# Redesigning a minibinder for a Campylobacter YopX protein

The target is a YopX protein domain-containing protein from Campylobacter.

Target sequence: MKLKDFDFRIADKEKARDYIYHFDPKKFMEKMLIDTSLYETLELELWSGVCDKRGFRIYEGDIIECEAKITGLYKKVRGSVIFKDRCFYVLVNKDIYKLNTLLNIKLLGNIHEKKELLKD

Starting binder: MSIKKKKKSDVTLEDLLNPPGQNDSMADKIAEKLANKPNPTPEEAKQIIKEVLKEVAKGAEKELKERYGFKDMQEVYETYRELKKKQ

This is the structural model for those sequences.
């Protein structure tokens, strides 16, 4: 993996309302000054290499709506993006579907801010 | 012998958020460490990035104490809060 093809966001697992994208040292420093526990709750969420239909990058922890092939047919599903076994998937209830096989991906939010989106 | 320190009373928000004295940017430090491990897995890359972020934070703490004379990070935080009230 080359650095130019690599992206991530910094989330506070307990307080992830403000993501830090793309190596923003001032925003990182500000969060460190405000919350000295950041070292213990720091999480990285990797970019999947996939963008939604509007060009937004899809990261681990994002909630997406998309079309997945289920029993030979594409069906609209909603789930969270996970990284497992070196691949990115959408998790829909207990089932996983490879992210690179999905159609019409639409970013809805993320599990830290809009977790209620997954109840439906 | 001469110590060129900025007084705590003259410190700005910019001084707190971007303490001077770093030789490399955060991005450059990450790139250097990733170059030392060709083809890292995503898990390995996360670990490298976390290590750099911790190193940068510790370096910033050191610079704030040495350059501006803060006693500890609690004093830094209190100063940050007071400066934010003025803006």
């Amino acid at each position: 993996m080359k650095l130019k093809d690599f992206d991530f966001r910094i989330a506070d697992k307990e307080k992830a309302r403000d993501y830090i994208y793309h190596f923003d040292p001032k925003k990182f420093m500000e969060k460190m000054l405000i919350d000295t526990s950041l070292y213990e709750t720091l999480e990285l969420e990797l970019w999947s290499g996939v963008c939604d239909k509007r060009g937004f990058r899809i990261y681990e922890g994002d909630i997406i709506e998309c079309e997945a092939k289920i029993t030979g047919l594409y069906k609209k599903v909603r789930g969270s993006v996970i990284f497992k076994d070196r691949c990115f998937y959408v998790l829909v209830n207990k089932d996983i579907y490879k992210l690179n096989t999905l159609l019409n991906i639409k970013l809805l939010g993320n599990i830290h801010e809009k977790k209620e989106l997954l109840k439906d | 012998m001469s110590i060129k320190k900025k007084k705590k009373s003259d410190v700005t928000l910019e001084d707190l958020l971007n303490p001077p004295g770093q030789n490399d940017s955060m991005a450059d430090k990450i790139a250097e460490k990733l170059a030392n491990k060709p083809n890292p897995t995503p898990e390995e890359a996360k670990q490298i990035i976390k290590e750099v972020l911790k190193e940068v934070a510790k370096g910033a703490e050191k610079e704030l104490k040495e350059r501006y004379g803060f006693k500890d990070m609690q004093e830094v935080y209190e100063t940050y809060r007071e400066l934010k009230k003025k803006q």

All structures and binding effects here are computed estimates that experiments would have to confirm.

## Design 1

Problem: What do E14->K, L17->N, A57->F and A60->E do to the starting binder, our first template?

Solution: Predicted affinity is much lower. No reliable bound structure emerges, so only the old contacts offer clues. Binder E14 forms a salt bridge with target K26, which lysine would probably repel, and the substitutions at 17 and 60 put polar groups where nonpolar ones meet target M29.

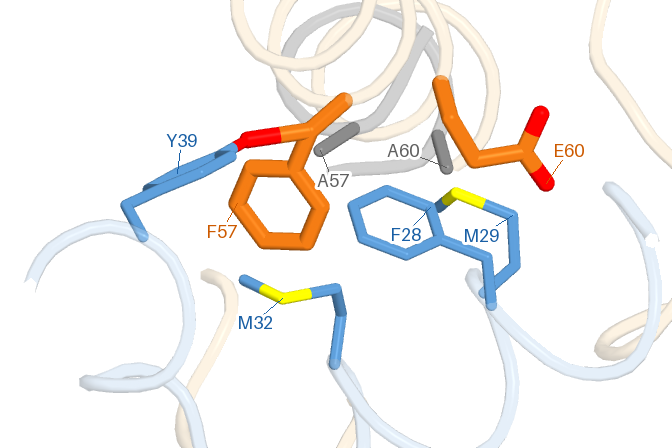
A57->F and A60->E with target F28, M29, M32 and Y39, showing old side chains in gray, new ones in orange and target residues in blue. In every panel, a dashed line is a polar contact in that particular model; the text counts only contacts that most of the models share.

## Design 2

Problem: How does the template respond to A27->K and Y77->Q?

Solution: Predicted affinity is about the same, and the template stays. Binder K27 rests against target F23. Binder Q77 trades target I34 for T36 and hydrogen-bonds to the L33 backbone, while binder L17 loses target M29. Gains and losses may cancel.

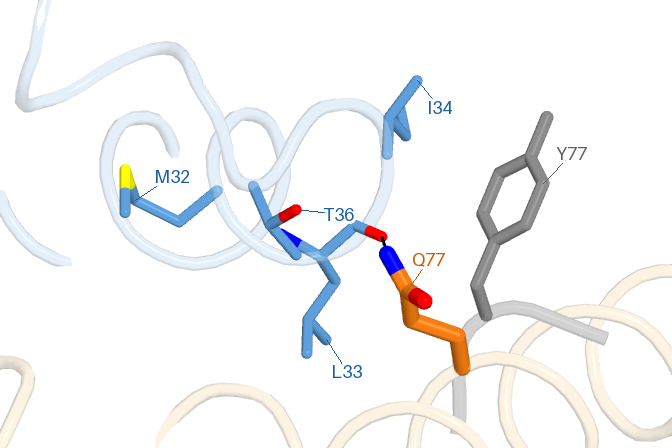
Y77->Q beside target M32, L33, I34 and T36.

## Design 3

Problem: What follows from L17->E, P42->Y, I49->Y and K54->V?

Solution: The set is computed to be strongly unfavorable, and the binder cannot be placed with confidence. In the template, I49 nestles among target F6, F8 and L44, a hydrophobic cluster that may not accept tyrosine's bulk and hydroxyl. The other substitutions could also be responsible.

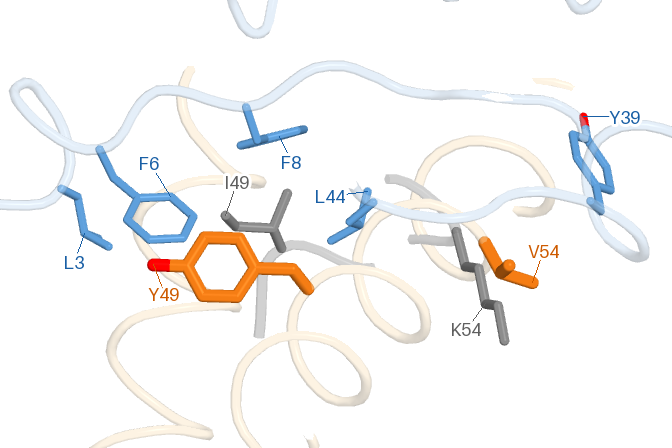
I49->Y and K54->V with target F6, F8, Y39 and L44.

## Design 4

Problem: What happens when L17->E is paired with E43->V?

Solution: Predicted affinity is lower. Binder position 43 makes no lasting contact either way, which points to position 17. There, leucine lies against target M29 and E30, whereas glutamate brings its negative charge close to that of E30. Repulsion is the likely cost.

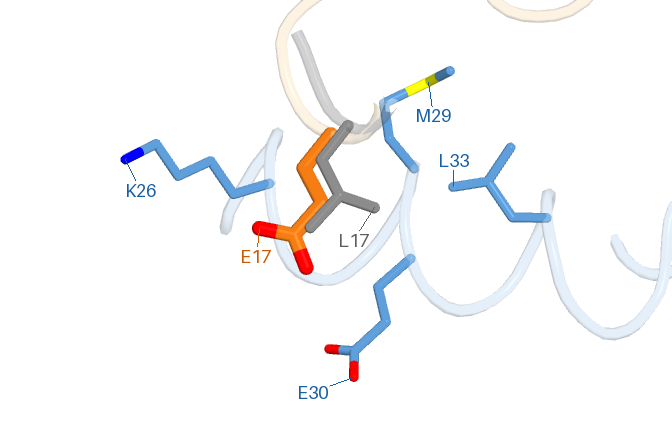
L17->E near target K26, M29, E30 and L33.

## Design 5

Problem: How do E43->Y, I49->F, L53->P and A57->E fare together?

Solution: They are computed to be highly unfavorable, with no trustworthy complex to inspect. Binder L53 normally meets target F28 from within helix 3. Proline lacks the backbone NH that a helix needs, so it may distort this central part of the interface.

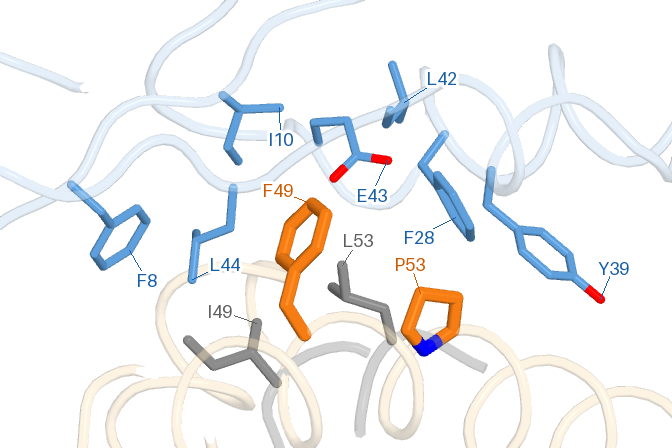
I49->F and L53->P with target F8, F28, Y39 and L44.

## Design 6

Problem: What is the effect of A27->K, D28->E, P42->G and A57->L?

Solution: Predicted affinity is higher, and this design becomes the template. Where binder A57 touched target Y39, the longer leucine reaches a hydrophobic patch of target F28, M29 and M32. Binder G42 gives up proline's contact with target F83 but forms a backbone-to-backbone hydrogen bond with target D85. Binder K27 and E28 contact little or nothing, so positions 42 and 57 are the likelier contributors, though neither is tested alone.

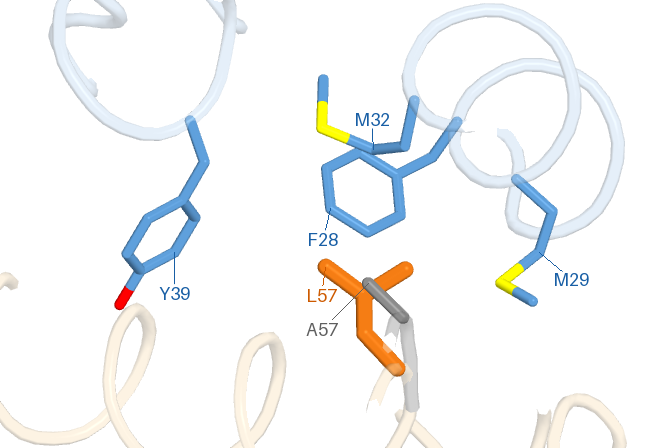
A57->L among target F28, M29, M32 and Y39.

## Design 7

Problem: Where do A35->L, N39->D, A60->I and Y80->H take the new template?

Solution: Predicted affinity ends up far lower. Binder Y80 hydrogen-bonds to target E30 and leans on L33 and I34, but the shorter histidine keeps only I34. Binder V76 and Y77 also lose target L33. This loosening of helix 4 may outweigh the closer fit of binder I60 against target M29.

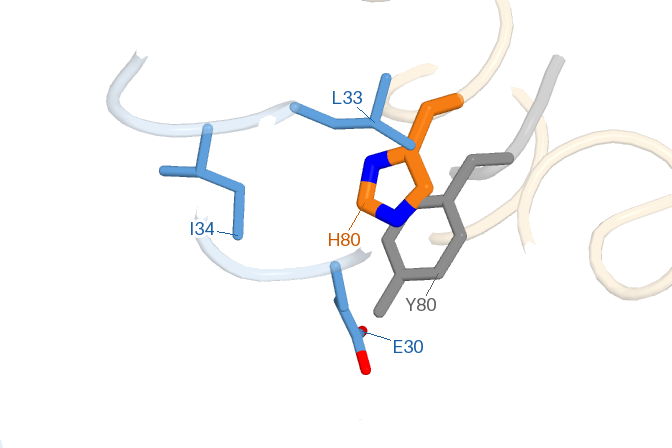
Y80->H beside target E30, L33 and I34.

## Design 8

Problem: What comes of N18->D, K37->L, P40->Q and A60->F?

Solution: The combination is computed to be unfavorable. Binder F60 gains contact with target M29, and binder D18 stays against target K26. However, binder Q40 loses proline's faint contacts with target D85 and R86, and the nearby bond from binder G42 to target D85 disappears. The rigid proline may help hold this loop in position.

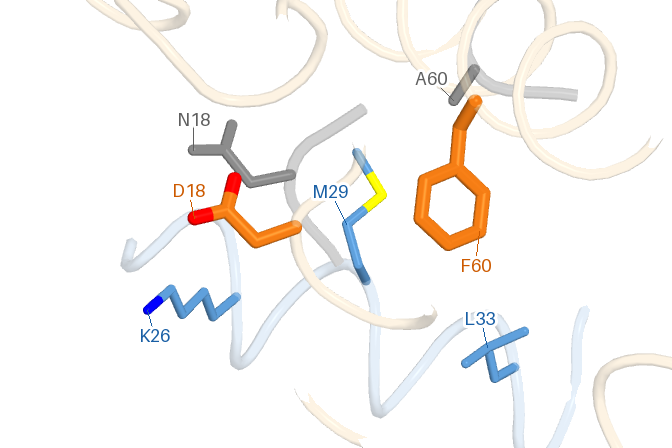
N18->D and A60->F with target K26, M29 and L33.

## Design 9

Problem: How do A31->I, V56->Y, L64->W and Y77->Q affect binding?

Solution: They are computed to be favorable, and all four enter the template. Binder Y56 settles against target M29, which valine only grazed, and binder W64 reaches target M29 and L33 from a previously idle position. Large aromatic rings plausibly cover these hydrophobic side chains well. Binder Q77 leaves target I34 and hydrogen-bonds to the M32 backbone, while binder K27 gains a bond to the target F6 backbone. Y77->Q was part of neutral design 2, so any benefit from it may depend on its neighbors.

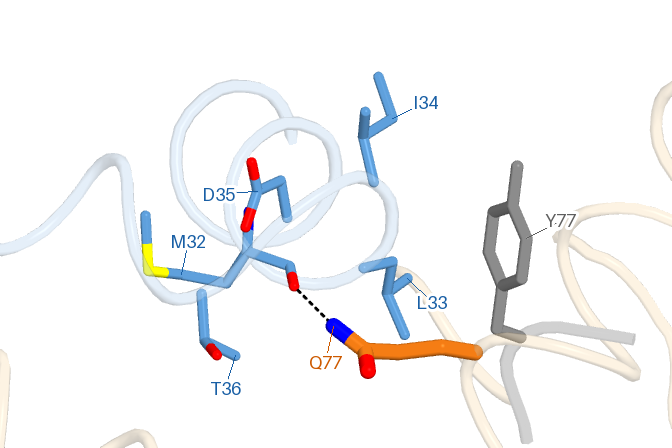
Y77->Q with target M32, L33, I34, D35 and T36.

## Design 10

Problem: What do L16->G, K50->R, E51->D and Q77->L change?

Solution: Predicted affinity drops sharply. Binder L77 touches target L33 and I34, but its side chain cannot hydrogen-bond to the M32 backbone. Binder G16 nearly loses target L33, and binder R50 loses target L44. Glycine may also weaken helix 1, so several causes are plausible.

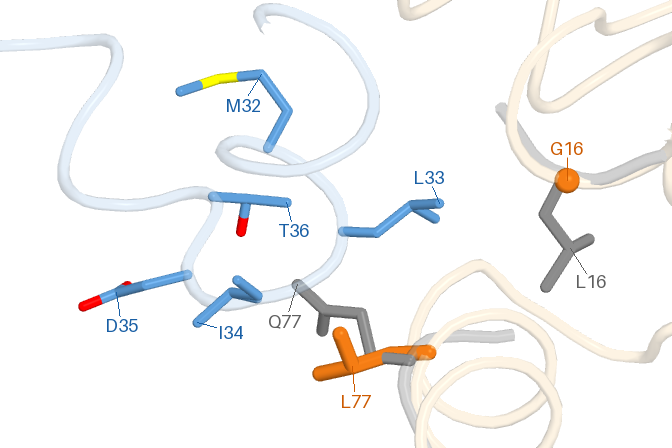
Q77->L and L16->G near target M32, L33, I34 and T36.

## Design 11

Problem: What results from M26->K, G42->A, Y56->K and L57->Y?

Solution: This design is computed to be very unfavorable. Binder A42 and Y57 preserve their predecessors' contacts, so suspicion falls on the lysines. At binder position 26, lysine keeps target F23 but loses P25 and F28, and at 56 it leaves target M29. Charged side chains seem poorly matched to this nonpolar surface.

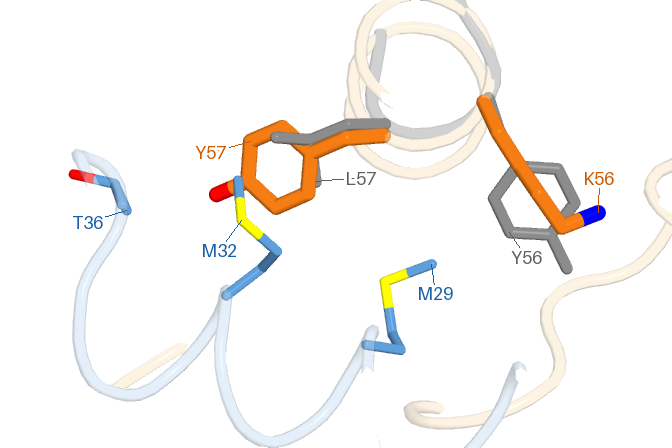
L57->Y and Y56->K with target M29, M32 and T36.

## Design 12

Problem: How does the pair M26->V and N39->S compare with the template?

Solution: It is computed to be roughly neutral and is not carried forward. Binder V26 loses target P25 and F28, but binder Y56 picks up both, a possible compensation that design 11 lacked. Binder S39 retains the hydrogen bond to target R86, which comes from the binder's backbone.

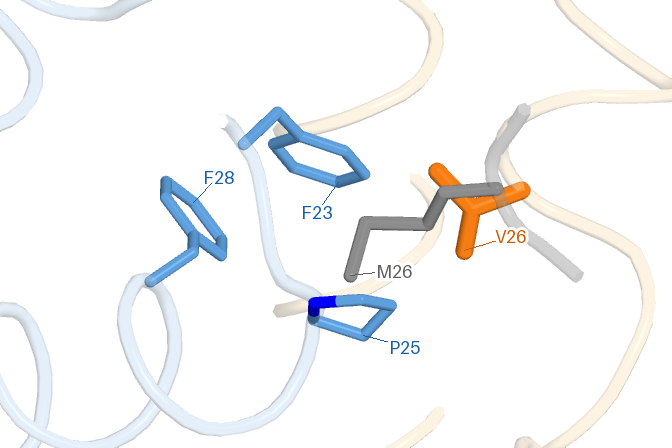
M26->V beside target F23, P25 and F28.

## Design 13

Problem: What happens with L17->W and K46->N?

Solution: Predicted affinity is much lower. Binder K46 forms a salt bridge with target E60, hydrogen-bonds to the target L44 backbone and lies along L44 and L46. Short, uncharged asparagine keeps only a packing contact with L44. Binder W17 retains target E30 and adds K26, so losing the lysine is the likelier cause.

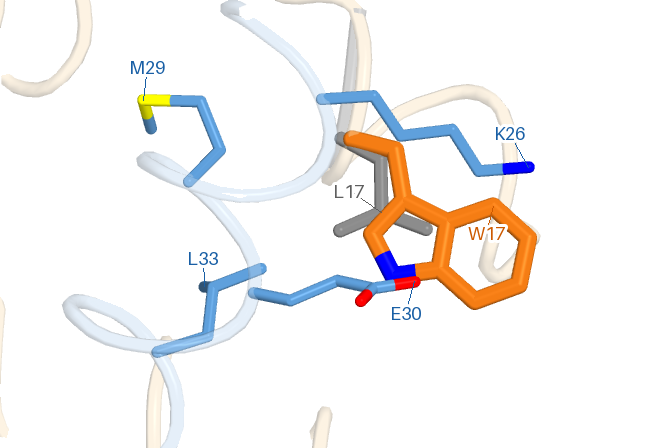
L17->W near target K26, M29, E30 and L33.

## Design 14

Problem: How does the template take I31->V, N39->S, G42->W and L53->W?

Solution: The substitutions are computed to be strongly unfavorable. Binder W53 keeps target F23 and F28 and adds I10, Y39, L42 and L44. Yet hydrogen bonds vanish from binder positions 27, 39 and 42 to target F6, R86 and D85, respectively. The bulky tryptophans may gain local contact while unseating other parts of the binder.

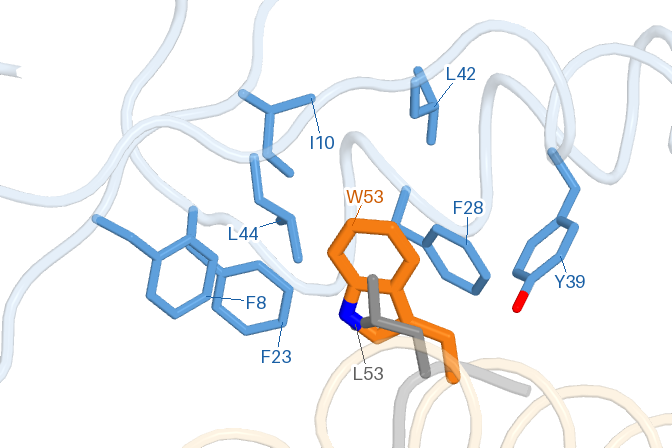
L53->W among target I10, F23, F28, Y39, L42 and L44.

## Design 15

Problem: What is the outcome of L53->I with Y80->H?

Solution: Predicted affinity falls. Binder I53 holds target F28 but loses F23, perhaps because isoleucine branches closer to the backbone than leucine does. Binder H80 touches target L33 and I34 but lacks tyrosine's hydrogen bond to target E30. Either loss could matter.

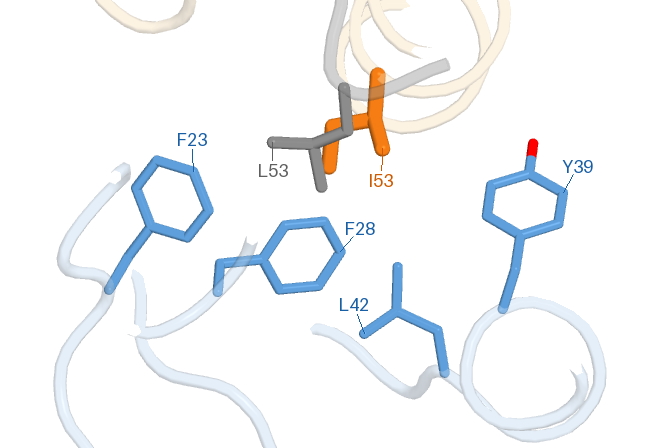
L53->I with target F23, F28, Y39 and L42.

## Design 16

Problem: What do N18->P, K27->E, A60->L and Q77->E do together?

Solution: They give a far lower predicted affinity. Binder E77 shifts its hydrogen bonding from target M32 to T36 and sits near the negative charge of target D35. Binder E27 bonds to target H22 instead of F6, and the salt bridge from binder E14 to target K26 breaks. The new bonds apparently fail to offset the poorer electrostatics.

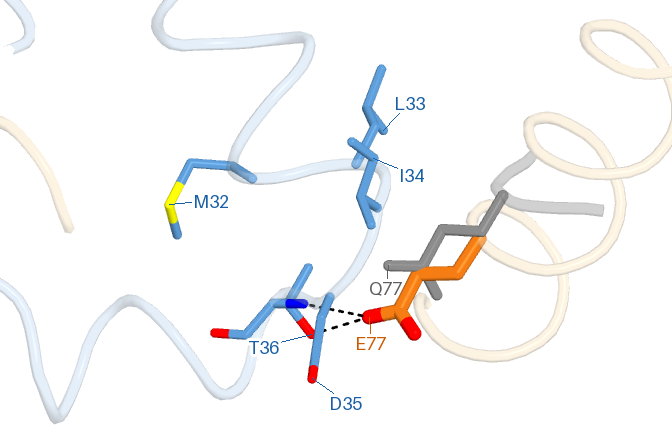
Q77->E beside target M32, L33, D35 and T36.

## Design 17

Problem: How do S25->N and A45->I play out?

Solution: The pair is computed to be favorable and joins the template. Binder A45 only brushes target L46, whereas isoleucine fits against both F6 and L46, probably filling spare hydrophobic space. Binder Y56 also gains target F28. Position 25 has no stable contact before or after, making the isoleucine the more plausible contributor.

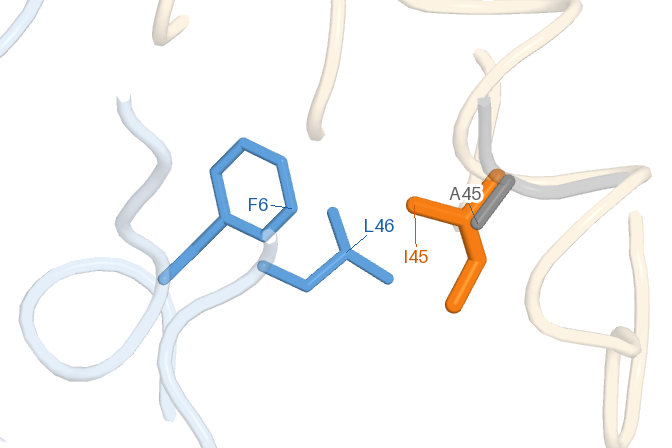
A45->I with target F6 and L46.

## Design 18

Problem: What is the effect of P19->V, L34->M, L57->I and Q77->L?

Solution: Predicted affinity is much lower. As in design 10, leucine at 77 forfeits the hydrogen bond to the target M32 backbone, and binder M73 loses target T36. Binder I57 exchanges target M29 for F28 and Y39, while binder K50 loses its backbone bond to target Y39. New contacts from binder M34 to target M1 and F6 seem insufficient to compensate.

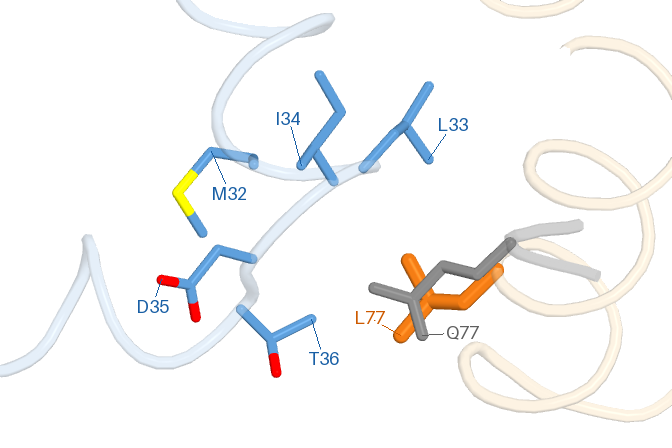
Q77->L near target M32, L33, I34 and T36.

## Design 19

Problem: How do M26->R, I30->L, N39->Q and Y80->H fare?

Solution: The set is computed to be unfavorable. Binder L30 keeps target F6 but loses F8, and hydrogen bonds disappear from binder position 39 to target R86 and from binder K27 to target F6. Binder R26 adds target F23 and binder H80 retains target L33, so their contacts do not explain the decline.

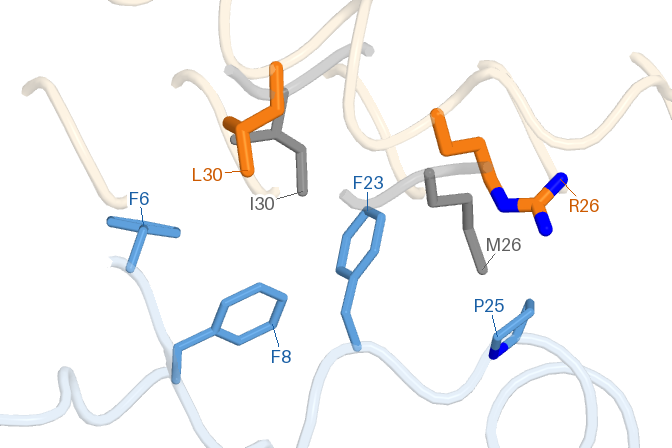
I30->L and M26->R with target F6, F8, F23 and P25.

## What this target wants from a binder

The best overall is design 17, which carries the substitutions from designs 6 and 9 along with its own. Its predicted affinity is far higher than the starting binder's, and its interface is modelled with confidence.

Final binder: MSIKKKKKSDVTLEDLLNPPGQNDNMKEKIIEKLANKPNPTGEEIKQIIKEVLKEYLKGAEKEWKERYGFKDMQEVQETYRELKKKQ

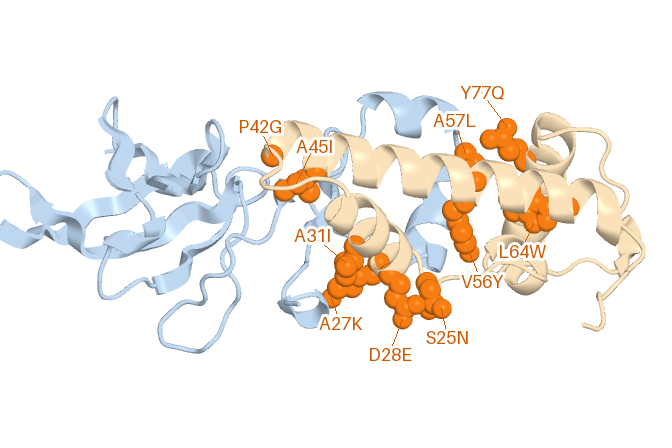
The final complex, with the target in pale blue, the binder in pale orange and side chains that differ from the start as orange spheres.

The predictions favor hydrophobic coverage of two target surfaces. Around target F6, F8, L44 and L46, they favor isoleucines at binder positions 30, 31, 45 and 49. Along target F28, M29, M32 and L33, they favor leucines at 53 and 57 and large aromatics at 56, 64 and 80.

They also favor well-placed polar groups: binder E14 and K46 for salt bridges with target K26 and E60, and binder K27 and Q77 for hydrogen bonds to the target backbone at F6 and M32.

The predictions argue against acidic residues at binder 17 and 77, near target E30 and D35, and against leucine at 77 or a shortened side chain at 46. Designs that replace I49 or L53, enlarge A60, or put lysine at 56 or histidine at 80 also have lower predicted affinity, sometimes despite added contacts. Because every design combines substitutions, these preferences for individual positions remain inferences.